Side-chain swaps in a nanobody against a Mycena protein

The target is the glycan binding protein Y3-like domain-containing protein from Mycena.

Target sequence: MLSTSLLRLGALAVLIAPTFGQSVTCISSGVTGDCSAFTTTFCSSSISVLWAQIAIGNSISACFATGVENLKCDLTAINTRDNGDTSPPSIPNCESLLSTVAAECPMGGSGVVAGEYTFTADPNSGVCHGPLGD

Starting nanobody, numbered sequentially along the chain: QVQLQESGGGLVQAGGSLRLSCAASGSTGSPDQMGWYRQAPGKQREFVAISISRFNFYAGSVKGRFTISRDNAKNTVYLQMNSLEPEDTAVYYCNVKLGDRMYWGQGTQVTVSA

Modelled complex:
């Protein structure tokens, strides 16, 4: 959060315009859940931001067990770039967008910086499957 | 093995509409992601629309004109294309993602005449 110090300097209220090309869209129905605990792990570990290439339109997903019976969180990064760039997503964008989605969208939602990756957080009923809970 | 069959392409006048269909068969289960891509002559393939879980996403150039939908009983994804423009002329490809693997159809030609 940039900051109250910018606001205290008057003209630095520039950051009061939270339109950084960022858009968050919430789903208005479905299972309610809190996926906020998993956003950092997903962005830094699960999407393999370690230089993996992700084709346009392809995605990386991870499933997280919440510890609440019959409640899981599905987090996804989708390469929705419009310039053909297959490099990994911005970690700061991933963290900022997913934390906002988790905070504002109790039934799940998506976030995107225009022309960049799209991220989703989706609380669902069920358990994570497979060797890694996927 | 997954097999994808696109249909619904053709020639249409500008301002017209087409509906593309793509049926997935074989060991599909319930695909995590289905989508539509296109490639115009001399250009790179670009995504058009993606359906993943409960979310639908569109390329900026088609948003508001195209609608992706799914019929889960038939394992079929559709692309409703309205207000078609000559720049929409391309081969349209269906795609599904199952686990870590992406499967592609053969493509269907869409040609929009002025």
């Amino acid at each position: 959060m940039l900051s109250t110090s910018l606001l205290r300097l008057g003209a630095l209220a520039v950051l009061i315009a939270p339109t950084f090309g960022q858009s968050v869209t919430c789903i208005s129905s479905g299972v309610t859940g809190d996926c906020s605990a998993f956003t950092t792990t997903f962005c830094s570990s699960s999407i393999s931001v370690l230089w993996a290439q992700i084709a346009i339109g392809n995605s990386i997903s991870a499933c997280f067990a919440t510890g609440v019976e019959n409640l899981k969180c599905d987090l996804t990064a989708i390469n929705t770039r419009d310039n053909g760039d297959t490099s990994p997503p911005s970690i700061p964008n991933c963290e900022s967008l997913l934390s906002t989605v988790a905070a504002e969208c109790p039934m799940g939602g998506s976030g995107v910086v225009a022309g960049e990756y799209t991220f989703t957080a989706d609380p669902n009923s069920g358990v994570c499957h497979g060797p890694l809970g996927d | 093995q997954v097999q994808l069959q696109e249909s619904g392409g053709g020639l249409v006048q500008a301002g017209g509409s087409l509906r593309l269909s793509c049926a997935a068969s074989g060991s599909t289960g319930s695909p995590d992601q289905m989508g539509w891509y296109r490639q115009a002559p001399g250009k790179q393939r670009e995504f058009v629309a993606i359906s993943i879980s409960r979310f639908n996403f569109y390329a900026g150039s088609v948003k508001g004109r195209f609608t992706i939908s799914r019929d889960n009983a038939k394992n079929t994804v559709y692309l409703q294309m309205n207000s078609l423009e000559p720049e929409d002329t391309a081969v349209y490809y269906c795609n599904v993602k199952l686990g870590d693997r992406m499967y592609w159809g053969q493509g269907t030609q869409v040609t929009v005449s002025a």

All structures and binding outcomes here come from computation, not measurement.

Trial 1. Is the binder likely to gain or lose affinity with F55I, in its CDR2 loop?

Prediction: Likely to lose a great deal. In the starting design, the first parent sequence, F55 rests against target I27, G109, S110, T120 and D122. Isoleucine is also hydrophobic, but the variant cannot be placed reliably. A branched chain may be a poor substitute for a flat ring lying across these strands.

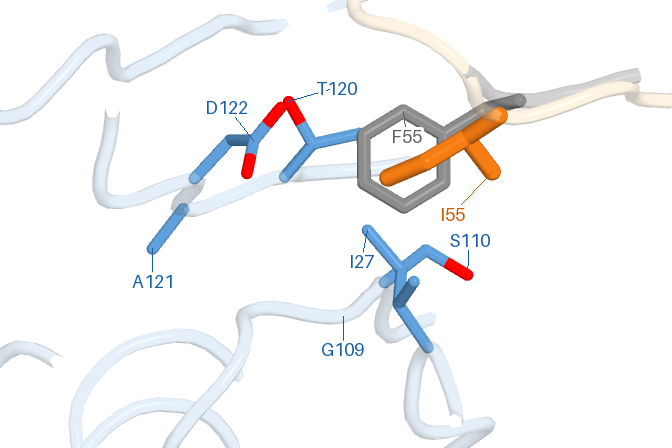
F55I beside target I27, G109, T120 and D122, with the old side chain gray, the new one orange and target residues blue. Dashes in these pictures mark polar contacts in a single prediction; a bond that most other predictions lack is treated as absent in the text.

Trial 2. Does F55M improve binding, or is it a liability?

Prediction: It's a liability. Methionine still reaches target I27, G109 and T120 but gives up S110 and D122, while binder K97 gains packing against target N58. The flexible chain seems to replace only part of the ring's surface.

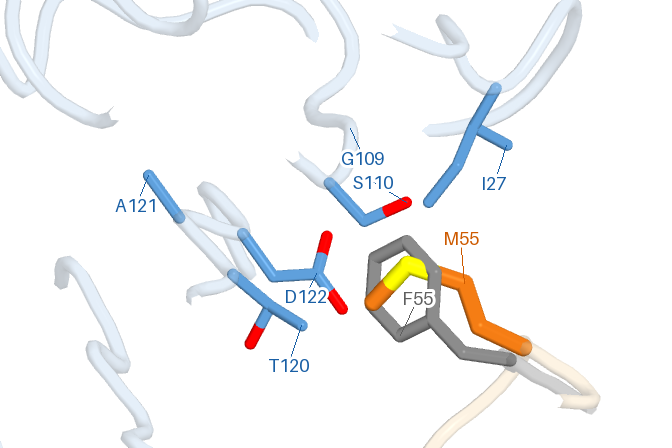
F55M with target I27, G109, S110, T120 and D122.

Trial 3. Does M102D, in CDR3, weaken or strengthen binding?

Prediction: It weakens binding. Methionine lies against target N58, whereas the short, charged aspartate finds no lasting partner. Hydrogen bonds from binder Q33 to target S59 and binder S53 to target D122 also disappear, and binder F57 trades target S110 for T80. These wider changes may contribute to the loss.

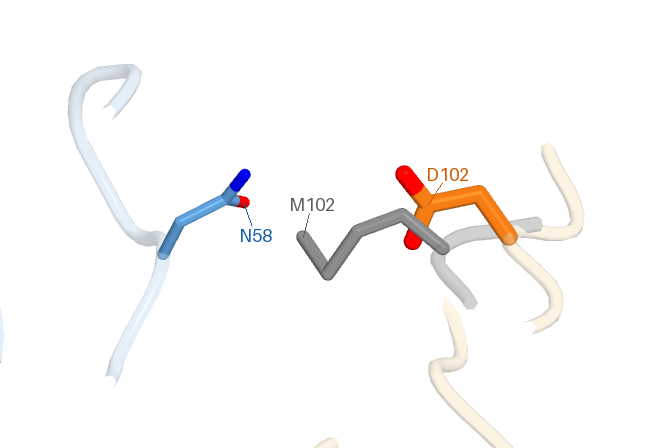
M102D with target N58.

Trial 4. Is the F55V variant likely to gain or lose affinity?

Prediction: Likely to lose affinity. The binder docks differently, with valine meeting target F64 instead of the patch around I27 and G109. Valine is probably too small to anchor the original arrangement.

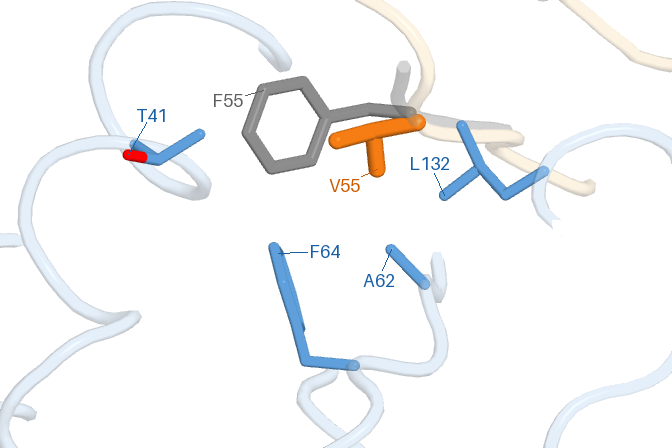
F55V with target T41, A62, F64 and L132, the parent overlaid on the variant's pose.

Trial 5. Does F55P improve binding, or is it a liability?

Prediction: It's a severe liability. The ring's contacts are gone, and proline sits against target F64 in another binding mode. Besides offering less surface, proline restricts the backbone and could distort CDR2.

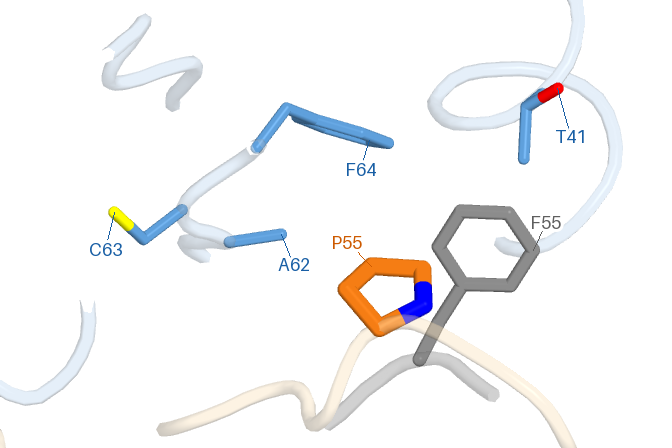
F55P with target T41, A62, C63 and F64, the parent overlaid on the variant's pose.

Trial 6. Does F55T weaken or strengthen binding?

Prediction: It weakens binding greatly, and no dependable complex emerges. Small and partly polar, threonine presumably cannot span target I27, G109 and T120 as phenylalanine does.

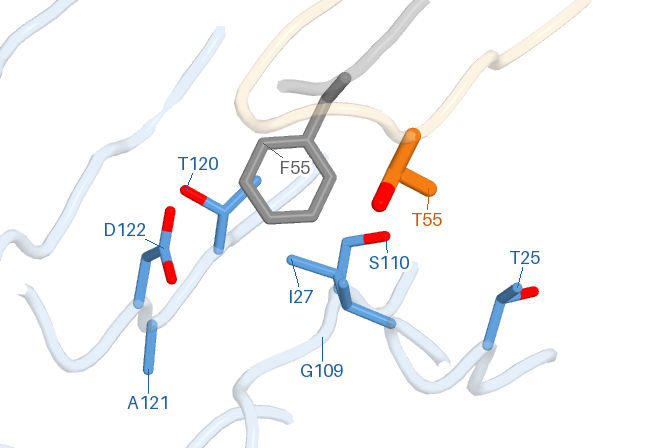
F55T with target T25, I27, G109, T120 and D122.

Trial 7. Is Q33N, in CDR1, likely to raise or lower affinity?

Prediction: Likely to lower it sharply. Binder Q33 hydrogen-bonds to target S59 and the backbone of target G57, but with asparagine the binder's placement becomes uncertain. The amide survives on a chain one carbon shorter, which suggests that reach matters here.

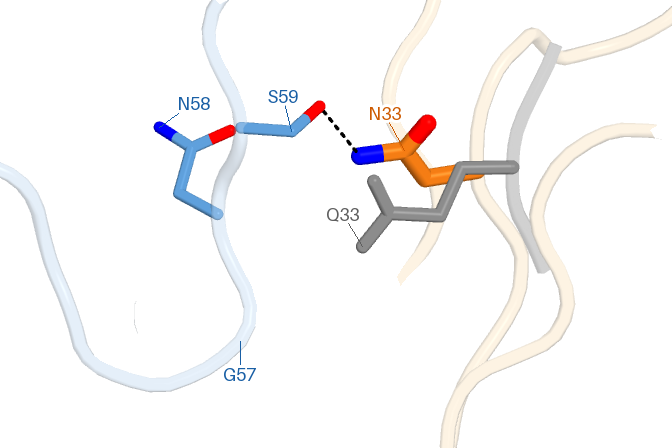
Q33N with target G57, N58 and S59.

Trial 8. Does F57L, in CDR2, improve binding, or is it a liability?

Prediction: It improves binding. Leucine keeps the ring's contacts with target I78 and T118 and lets go of S110 and T120. Binder Y37 gains contact with target I56, while binder I52 eases off target I78. A smaller hydrophobic side chain may let the surfaces settle together more comfortably. F57L joins the parent sequence.

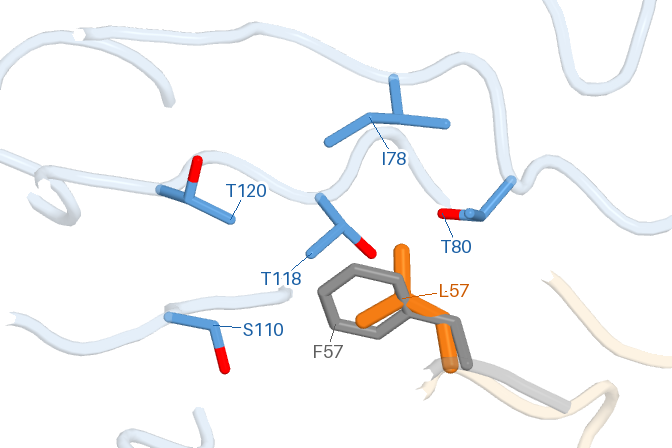
F57L with target I78, T80, S110, T118 and T120.

Trial 9. Does I52S, in CDR2, weaken or strengthen binding?

Prediction: It weakens binding greatly. Binder I52 only grazes target S59, T76 and I78, yet with serine the binder shifts, leaving this position faintly in contact with target L132. Such light contacts hardly explain the loss. Isoleucine's bulk may instead support the shape of the loop.

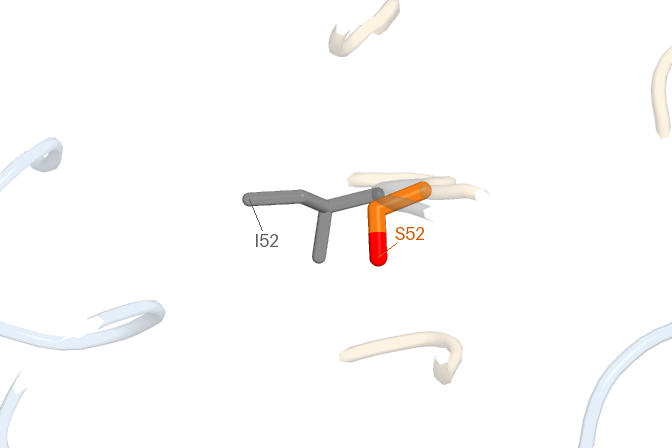
I52S, with the parent overlaid on the variant's pose and no target residue near enough to draw.

Trial 10. Is D100E, in CDR3, likely to raise or lower affinity?

Prediction: Likely neither; affinity probably holds. Neither side chain makes a persistent target contact, and both are negative, so the extra length appears to matter little. The parent sequence keeps D100.

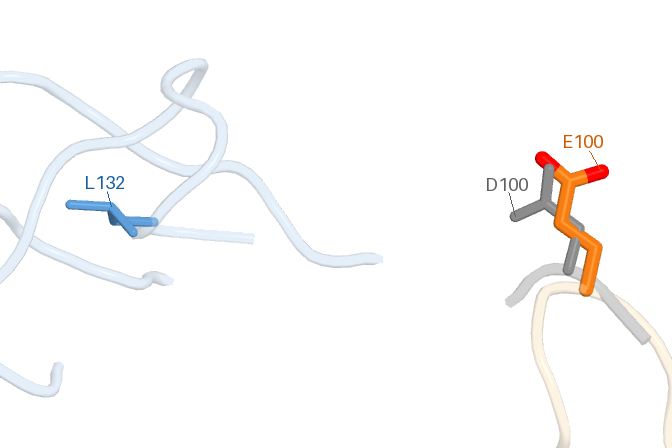
D100E with target L132.

Trial 11. Does M102D improve binding alongside F57L, or is it a liability?

Prediction: It improves binding. Methionine's contacts with target G57 and N58 vanish, and aspartate forms no stable replacement. Binder Q33 and K97 also lose their hydrogen bonds to target S59. These contacts do not explain the gain, but the contrast with trial 3 suggests that the swap's effect depends on the residue at binder position 57. The parent sequence now carries F57L and M102D.

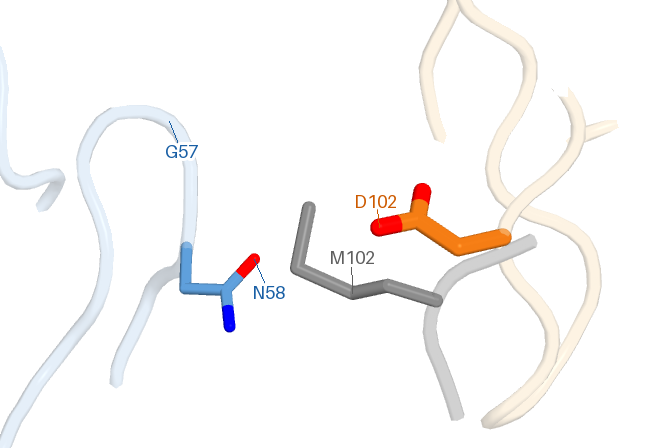
M102D with target G57 and N58.

Trial 12. Does S53T, in CDR2, weaken or strengthen binding?

Prediction: It weakens binding greatly. Serine hydrogen-bonds to target D122, whereas threonine merely brushes target L132 in a rearranged complex. Both have a hydroxyl, so the added methyl group may crowd the loop or turn that hydroxyl away from its partner.

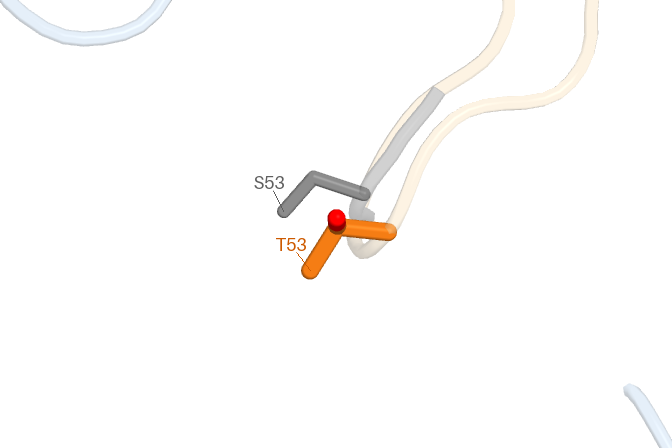
S53T, with the parent overlaid on the variant's pose and no target residue near enough to draw.

Trial 13. Is the F55Y variant likely to gain or lose affinity?

Prediction: Likely to lose a great deal. In the parent sequence, F55 covers target I27, G109, T120 and D122. Tyrosine ends up against target T41 and F64 as the binder relocates. An aromatic ring alone seems insufficient, perhaps because the original site cannot accommodate a hydroxyl at its tip.

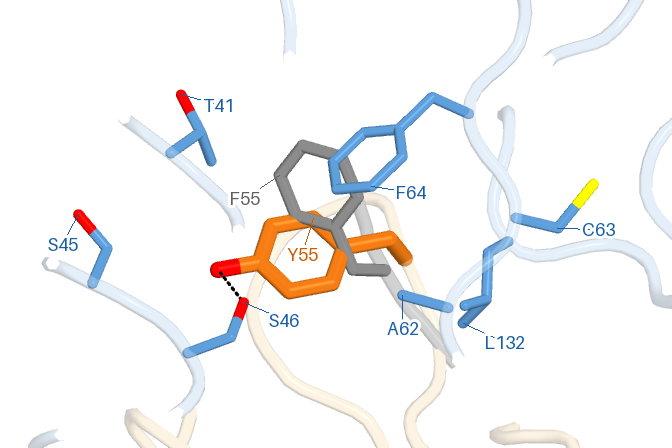
F55Y with target T41, A62, F64 and L132, the parent overlaid on the variant's pose.

Trial 14. Does R54Y, in CDR2, improve binding, or is it a liability?

Prediction: It's a severe liability. Arginine lies along target I27, hydrogen-bonds to the backbones of target S29 and M107, and forms a salt bridge with target D122. The tyrosine variant finds no convincing position, probably because a neutral ring supplies neither the charge nor the spread of hydrogen-bond donors.

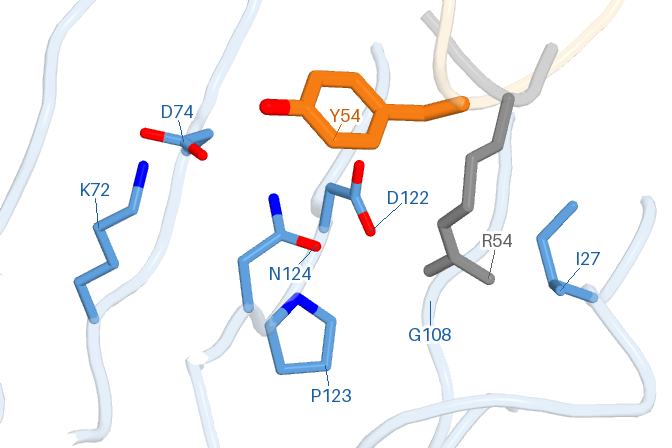
R54Y with target I27, G108, D122 and N124, the variant overlaid on the parent's pose.

Trial 15. Does R54L weaken or strengthen binding?

Prediction: It weakens binding greatly. The binder sits differently, and leucine holds no lasting contact. It resembles arginine's nonpolar stem but lacks the charged head, again suggesting that the polar links to target S29, M107 and D122 matter.

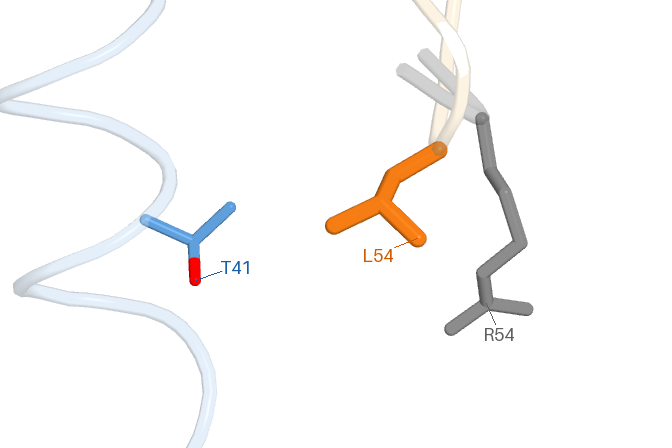
R54L with target T41, the parent overlaid on the variant's pose.

Trial 16. Is the F55K variant likely to gain or lose affinity?

Prediction: Likely to lose a great deal. Lysine could in principle pair with target D122, but no trustworthy docking results. Replacing the ring over target I27, G109 and T120 with a thin, charged chain probably sacrifices packing and makes burial costly.

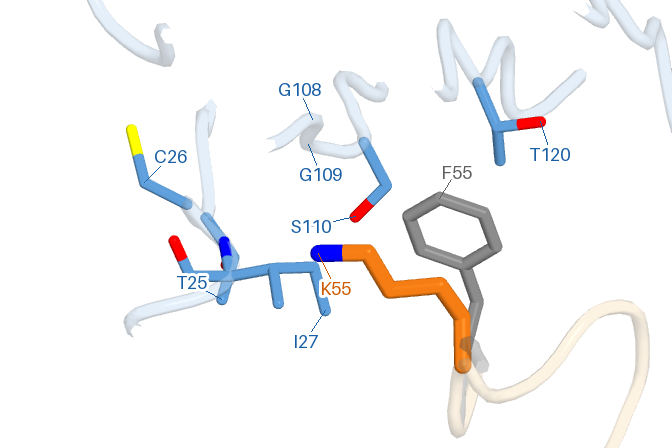
F55K with target I27, G109, S110 and T120, the variant overlaid on the parent's pose.

Trial 17. Does F55S improve binding, or is it a liability?

Prediction: It's a severe liability, and the binder's position is left unresolved. Tiny, polar serine would likely leave bare much of the surface that the ring covers at target I27, G109, T120 and D122.

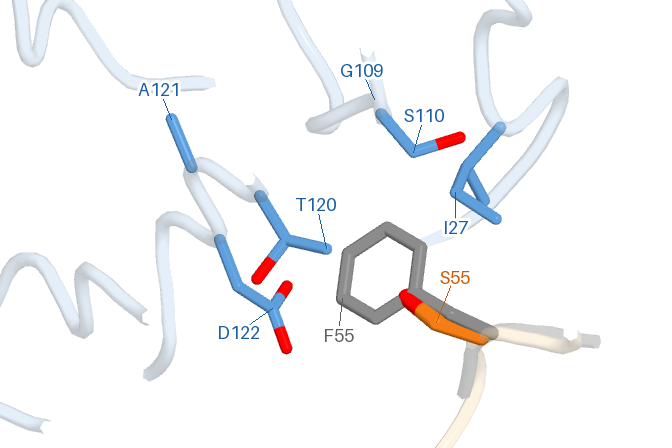
F55S with target I27, G109, T120 and D122.

Trial 18. Does F55T weaken or strengthen binding with F57L and M102D present?

Prediction: It weakens binding greatly. As in trial 6, the variant has no well-defined place on the target. The retained swaps apparently cannot make up for losing the ring's contacts with target I27, G109, T120 and D122.

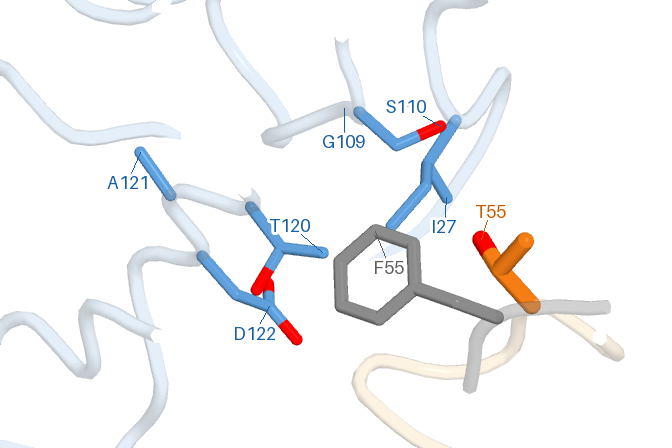
F55T with target I27, G109, S110, T120 and D122.

The best design overall carries F57L and M102D. It is predicted to bind far better than the start, and its interface is modelled with confidence.

Final sequence: QVQLQESGGGLVQAGGSLRLSCAASGSTGSPDQMGWYRQAPGKQREFVAISISRFNLYAGSVKGRFTISRDNAKNTVYLQMNSLEPEDTAVYYCNVKLGDRDYWGQGTQVTVSA

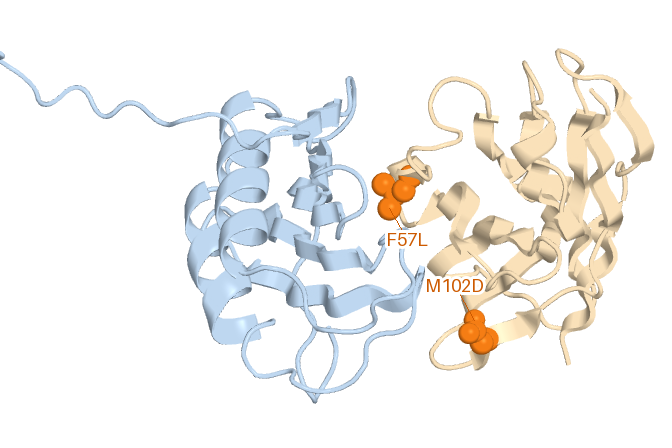
The whole final complex, with the target pale blue, the binder pale orange and the F57L and M102D side chains as orange spheres.

The predictions favor a binder anchored by CDR2. They call for serine at binder position 53 to hydrogen-bond with target D122, arginine at 54 to pair with that acid and reach the target backbone at S29 and M107, and phenylalanine at 55 to cover target I27, G109, T120 and D122. At binder position 57, leucine against target I78 and T118 is preferred to phenylalanine.

Around this core, the favored design keeps glutamine at binder position 33, reaching the backbone of target G57. Binder F47 meets target T80, and binder K63 and K97 hydrogen-bond to target S23 and N58, respectively. Aspartate at binder position 102 is favored only with L57 in place, while either acidic residue serves at 100.

The predictions argue against shortening binder Q33, shrinking I52 to serine, branching S53 or removing the charge of R54. They also disfavor every replacement tried for binder F55, even one as similar as tyrosine.